User: The target is a plasmid stabilization protein from Hyphomicrobiales.

Target sequence: MRAVVFTHHARSDLRRIMRFIARRSRSKALAETFIAAALARCHRMAVRATEVGRPRPDLGPGYRSLPFGRYLIIHCYEPDRLVIVRILSAYLNADPNAIRAADDDPDDA

Starting nanobody, numbered sequentially: QVQLVESGGGLVQAGGSLRLSCAASGFTSPIIIMAWYRQAPGKEREWVAAIVMVSGTTKYADSVKGRFTISRDNAKNTVYLQMNSLKPEDTAVYYCYVLDSDDYWGQGTQVTVSA

Predicted structure:
Amino acid sequence: MRAVVFTHHARSDLRRIMRFIARRSRSKALAETFIAAALARCHRMAVRATEVGRPRPDLGPGYRSLPFGRYLIIHCYEPDRLVIVRILSAYLNADPNAIRAADDDPDDA
Amino acid sequence: QVQLVESGGGLVQAGGSLRLSCAASGFTSPIIIMAWYRQAPGKEREWVAAIVMVSGTTKYADSVKGRFTISRDNAKNTVYLQMNSLKPEDTAVYYCYVLDSDDYWGQGTQVTVSA
Repeated sequence: MRAVVFTHHARSDLRRIMRFIARRSRSKALAETFIAAALARCHRMAVRATEVGRPRPDLGPGYRSLPFGRYLIIHCYEPDRLVIVRILSAYLNADPNAIRAADDDPDDA
Repeated sequence: QVQLVESGGGLVQAGGSLRLSCAASGFTSPIIIMAWYRQAPGKEREWVAAIVMVSGTTKYADSVKGRFTISRDNAKNTVYLQMNSLKPEDTAVYYCYVLDSDDYWGQGTQVTVSA
């Protein structure tokens, strides 16, 4: 069973999504519900026997993307953990440079 | 083309029941959350209930807990709102909502609860 680890950028993405949904929907409860559903999806991804999501060699070796509503969960599987790298709007198309631009964040895997 | 179609509104006496339906169509990705909102005359639209489509997890506004039940039929991309023990303050236009980056709303269905 893999532990789920969020990078600093993925945690920031979740906070941004939370604020966006709360504002657009005028409901903090609905925004919290969506974030909880996204976290639950990440945990289900970590307990599966197979690696899920589309391979993303354009982002680098080991990177995968999984749709979650209008978002993409950008992630990597490691032997003991699933690293959630980013959670981005699918409409904005993931930019490989924006995804890799966490090079000065020492806590990112 | 995305459509949300509500039905089931009407006039009911206080203490009565109504069941609202909302059918979603035209979505190309799985729907994560469907919800009900309502708007009474002269008030802001307010959230009432939500359901996570894959898990069936539900959430309710405090004002409707114990009286309203949201449910879904994933085969039809449809949600229902069973409204029991209705009060005059439940009088509003009820809107179906799908959470997405573009926020999809239905046209609304009027619920009127007479004293």

Reply: All the structures and outcomes here are computed, and none has been measured.

User: What do the binder changes Ala50Gly in CDR2 and Tyr97Arg in CDR3 do in the first trial?

Reply: They are predicted to weaken binding greatly, and are not kept. Originally Ala50 grazes the target's Leu30, while Tyr97 rests against its Ser25 and Leu30. Afterwards no reliable bound structure emerges. A charged arginine may suit that leucine poorly, but either change could be responsible.

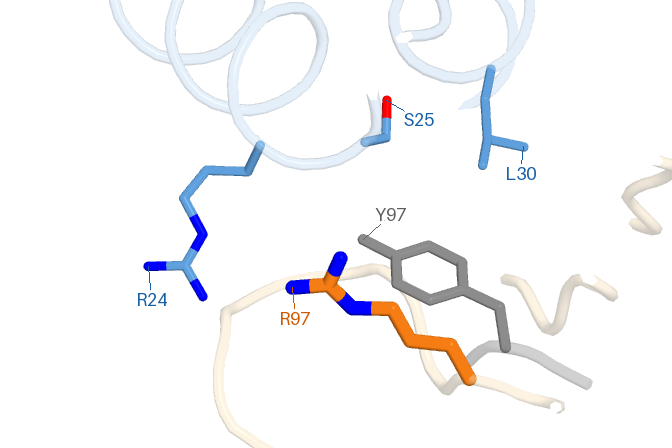
Tyr97Arg beside the target's Arg24, Ser25 and Leu30, with the old side chain gray, the new one orange and target residues blue. The close-ups each come from a single predicted structure, whose polar contacts are dashed; only those that persist from model to model count as bonds in the text.

User: What about Ile33Thr in CDR1 with Val52Tyr in CDR2?

Reply: Predicted binding is again far weaker, so the starting sequence remains the working design. The binder's Ile33 packs against the target's helical Thr33 and Phe34, while Val52 skims target Thr33 and Ala37. Threonine offers less nonpolar surface and tyrosine may crowd the helix, though without a dependable pose these are guesses.

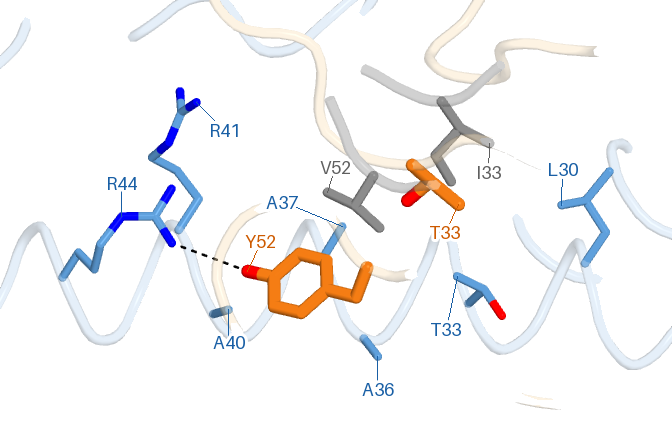
Ile33Thr and Val52Tyr near the target's Leu30, Thr33 and Ala37.

User: And Val52Thr with Ser101Tyr in CDR3?

Reply: This pair is predicted to weaken binding and is dropped. Threonine makes the same faint contacts as valine. Ser101 hydrogen-bonds to the target's Arg70 and, through backbone, to Arg24. Tyrosine lies against target Arg70 and Tyr91 with a backbone bond to Arg70, but loses the Arg24 bond. The binder's Asp102 gains a salt bridge to Arg24, apparently too little to compensate.

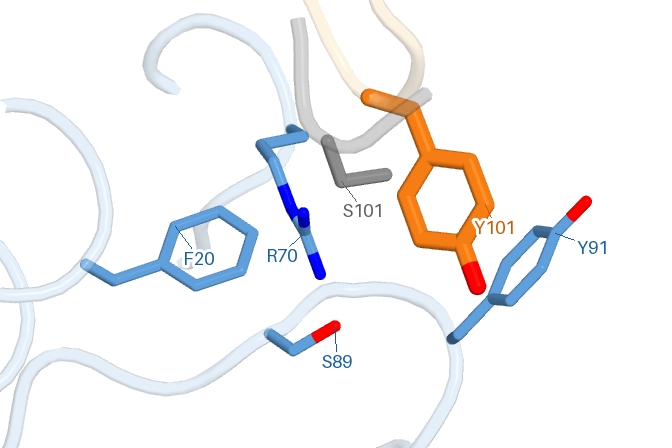
Ser101Tyr with the target's Arg70 and Tyr91.

User: How do Ile32Gln in CDR1 and Val54Thr in CDR2 fare?

Reply: Binding is expected to weaken, so neither stays. Ile32 nestles against the target's Phe34, Phe68 and Gly69, whereas glutamine loses Phe34. A polar amide plausibly fits this aromatic patch less well. Position 54 only brushes target Arg44 either way. Elsewhere, the binder's Val52 settles onto Ala37 and its Ser101 loses the backbone bond to Arg24.

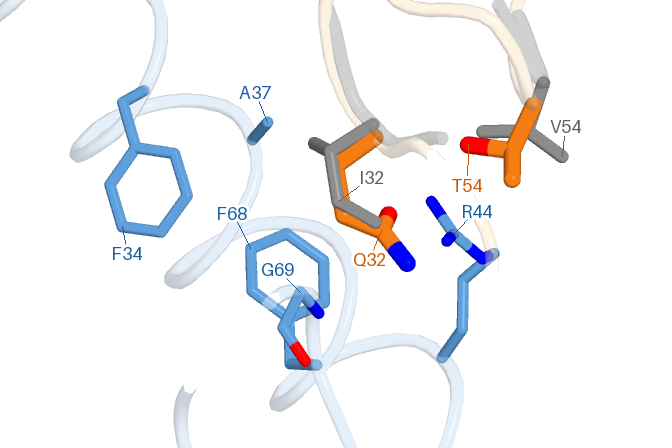
Ile32Gln and Val54Thr with the target's Phe34, Arg44, Phe68 and Gly69.

User: What does Ala50Asn do alone?

Reply: It leaves predicted binding about the same and is not adopted. Where alanine hardly reaches the target's Leu30, asparagine packs against and hydrogen-bonds to target Thr33. The binder's Trp47, Val52 and Lys59 also pick up contacts with Leu30, Ala37 and Ala29, respectively. These extra contacts bring no clear benefit.

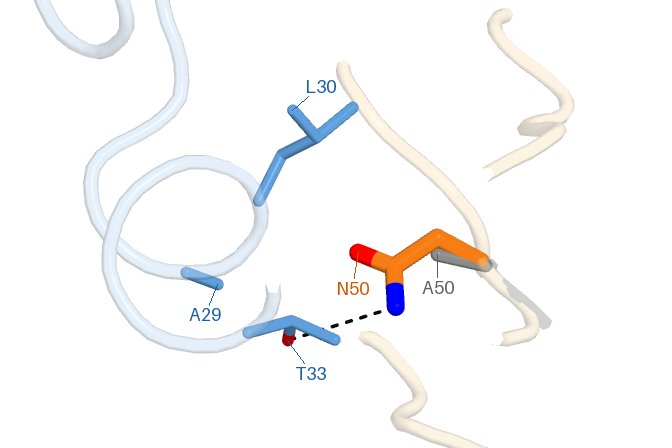
Ala50Asn near the target's Ala29, Leu30 and Thr33.

User: And Ser55Asp in CDR2?

Reply: Computed binding is essentially unchanged, and serine stays. Neither side chain has a lasting contact with the target, so the added charge presumably finds no partner.

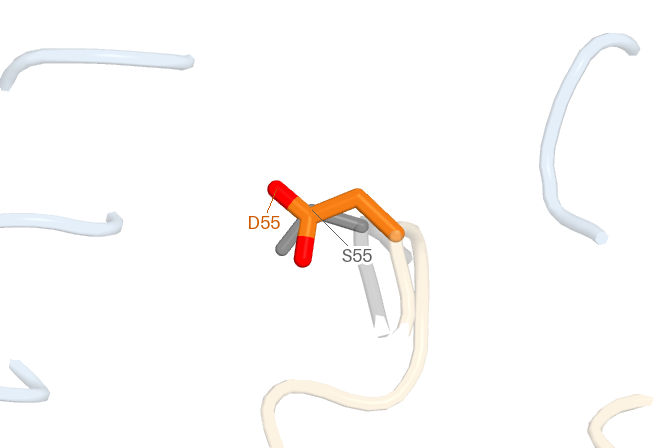
Ser55Asp, with the old binder overlaid on the new pose and no target residue near enough to draw.

User: What happens when Ala50Asn is combined with Val54Asp?

Reply: Together they are predicted to strengthen binding, and both enter the working design. Asn50 again bonds to the target's Thr33. Aspartate turns valine's glancing contact with target Arg44 into salt bridges with both Arg41 and Arg44. The binder's Lys59 also pairs with Glu32 and its Val52 packs against Ala37, while its Ser101 stops packing against Arg70. Since Ala50Asn alone makes little difference, the acid probably drives the gain, though it may need Asn50 alongside it.

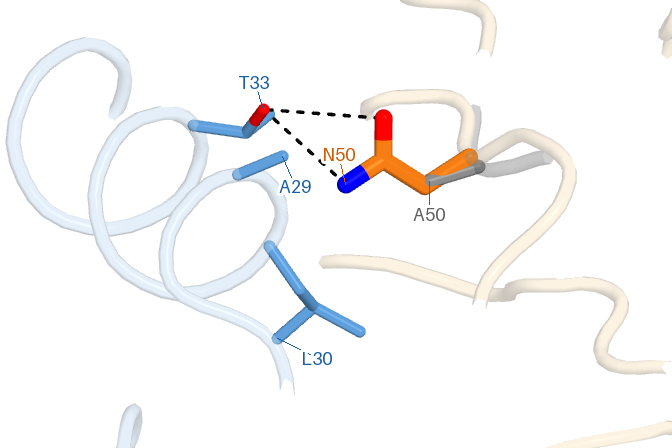
Ala50Asn in the paired trial, with the target's Ala29, Leu30 and Thr33.

User: From there, what do Tyr97Asp and Asp102Trp in CDR3 do?

Reply: They are predicted to weaken binding sharply and are discarded. Aspartate at 97 gives up tyrosine's packing against the target's Ser25 and Leu30. Tryptophan at 102 trades a salt bridge with target Arg24 for a backbone hydrogen bond to it and packing against Arg70. The binder's Glu44 gains a bridge to Arg26, but its Ile32 loses Phe34 and its Val52 loses Ala37. Both the missing ring and the missing bridge could matter.

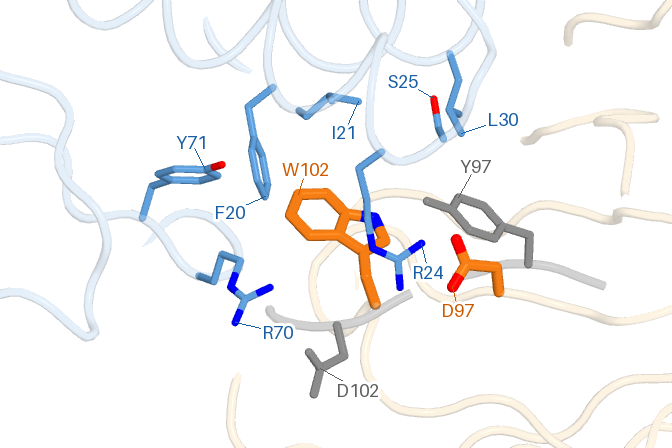
Tyr97Asp and Asp102Trp with the target's Arg24, Ser25, Leu30 and Arg70.

User: How about Pro30Asn in CDR1?

Reply: The prediction is stronger binding, so Asn30 joins the working design. Both residues sit at the fringe of the target's Gly69, and the contacts do not explain the gain. Removing proline's rigid ring may let the loop settle more comfortably.

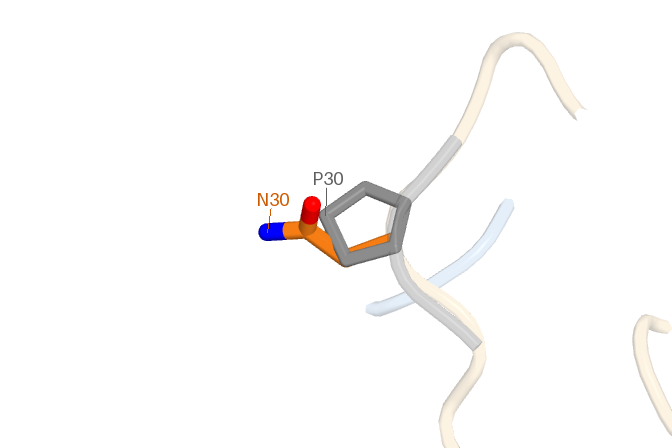
Pro30Asn, with no target residue close enough to show.

User: And Asn30Arg at that same position?

Reply: Predicted binding hardly moves, and Asn30 is retained. Arginine likewise only grazes the target's Gly69. Two such different side chains performing alike suggests that the earlier benefit comes from removing proline.

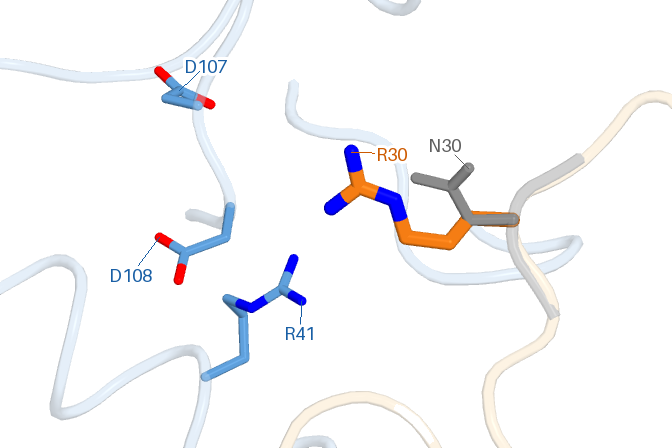
Asn30Arg near the target's Arg41, Asp107 and Asp108, with the old binder overlaid on the new pose.

User: What about Ile32Tyr with Asp103Asn in CDR3?

Reply: A large loss of binding is predicted, and neither is kept. Tyrosine holds the target's Phe68 and Gly69 but loses Phe34. Asparagine still lies against target Arg24 but, being neutral, cannot keep aspartate's salt bridge. The binder's Asp54 also loses its bridge to Arg44. The damage cannot be assigned to one change.

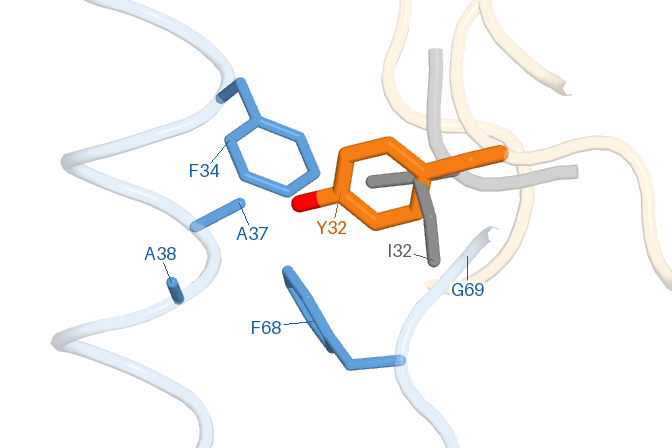
Ile32Tyr with the target's Phe34, Phe68 and Gly69.

User: What does Asp100Gly in CDR3 do?

Reply: It is predicted to strengthen binding and is carried forward. Asp100 forms a salt bridge with the target's Arg70 in the starting design, but in the working design it only skims Gly69 and Arg70, as does glycine. No new contact accounts for the improvement. Glycine may allow a more favorable bend in the loop.

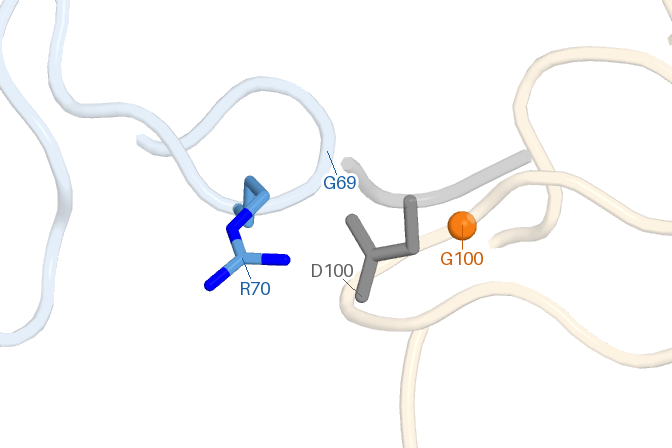
Asp100Gly beside the target's Gly69 and Arg70.

User: How does Ile32Phe fare on its own?

Reply: Binding is expected to weaken markedly, so Ile32 stays. Phenylalanine keeps the target's Phe34 and Phe68 and reaches Ala37, but leaves Gly69. Meanwhile the binder's Val52 loses Ala37, its Asp54 loses Arg44 and its Lys59 loses Ala29. The bulkier ring seems to push CDR2 off the target helix. Taken with the glutamine and tyrosine trials, this suggests the site needs isoleucine's shape as well as its nonpolar character.

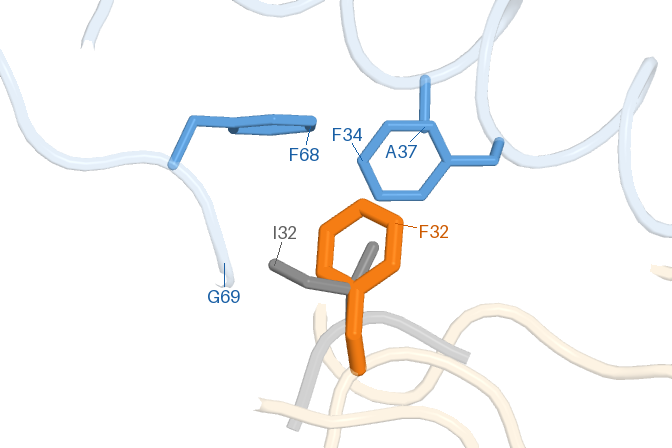
Ile32Phe with the target's Phe34, Ala37, Phe68 and Gly69.

User: And Gly100Asn with Asp103Tyr?

Reply: These are predicted to weaken binding substantially and are set aside. Position 100 stays marginal to the target's Gly69 and Arg70. Tyrosine packs against and hydrogen-bonds to target Arg24, but aspartate's salt bridge is gone. The binder's Ser101 regains packing against Arg70, while its Lys59 loses Ala29. Both trials that neutralize Asp103 fare badly, hinting that its charge matters, although each includes a second change.

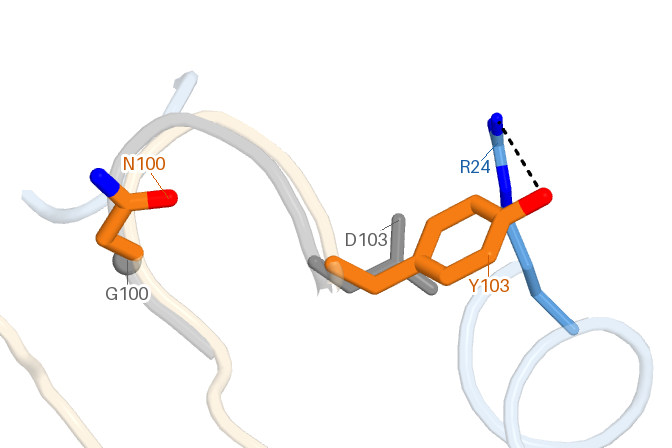
Asp103Tyr and Gly100Asn, with the target's Arg24.

User: What about Tyr97Trp?

Reply: Much weaker binding is predicted, so tyrosine remains. Tryptophan meets the same target residues, Ser25 and Leu30, but the binder's nearby Leu99 loses contact with target Ile21. The larger ring may disturb a snug fit, so being aromatic appears insufficient here.

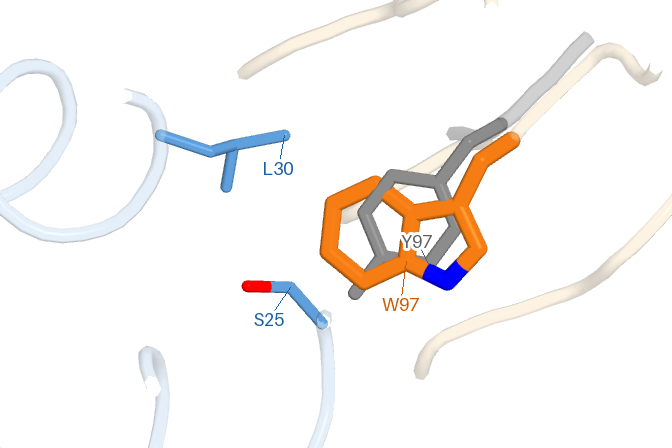
Tyr97Trp against the target's Ser25 and Leu30.

User: What do Ile33Leu and Leu99Glu do?

Reply: They are predicted to weaken binding, leaving the working design as it is. Leucine at 33 keeps isoleucine's contacts with the target's Leu30, Thr33 and Phe34. Glutamate at 99 still lies against target Ile21 and Phe34 and adds a salt bridge with Arg70. Placing a charge against those nonpolar residues may cost more than the bridge returns, though the altered branching at 33 could also contribute.

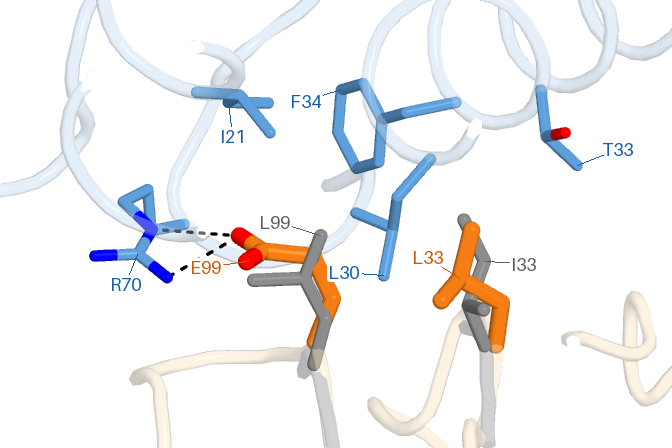
Ile33Leu and Leu99Glu with the target's Ile21, Leu30, Thr33, Phe34 and Arg70.

User: Which design comes out best overall?

Reply: The one carrying Pro30Asn, Ala50Asn, Val54Asp and Asp100Gly. It is predicted to bind far more strongly than the start, and its interface is modelled with confidence.

Final sequence: QVQLVESGGGLVQAGGSLRLSCAASGFTSNIIIMAWYRQAPGKEREWVANIVMDSGTTKYADSVKGRFTISRDNAKNTVYLQMNSLKPEDTAVYYCYVLGSDDYWGQGTQVTVSA

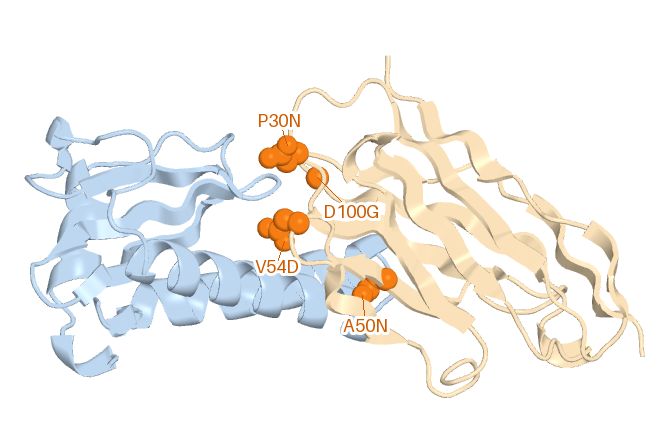
The final complex, with the target pale blue, the binder pale orange and side chains that differ from the start as orange spheres.

User: So what does this target want from a binder?

Reply: The predictions favor a closely fitted nonpolar center. The binder's Ile32, Ile33 and Leu99 surround the target's Phe34, with Ile32 also reaching Phe68 and Leu99 reaching Ile21. Binder Tyr97 and the framework's Tyr37 and Trp47 cover target Leu30 and the loop before it, with Tyr37 hydrogen-bonding to the Ser25 backbone. Along the target helix, binder Asn50 bonds to Thr33 and the compact Val52 rests on Ala37.

Around that center they favor matched charges: binder Asp54 facing target Arg41 and Arg44, Asp102 and Asp103 facing Arg24, and Lys59 facing Glu32. At the binder's loop edges, they prefer asparagine or arginine to proline at 30, and glycine at 100.

They disfavor larger rings at binder positions 32 and 97. Less certainly, because those changes come in pairs, they also disfavor polar or charged replacements at 32, 33, 97 and 99, bulk at 52 and 101, and removing the acids that face the target's Arg24.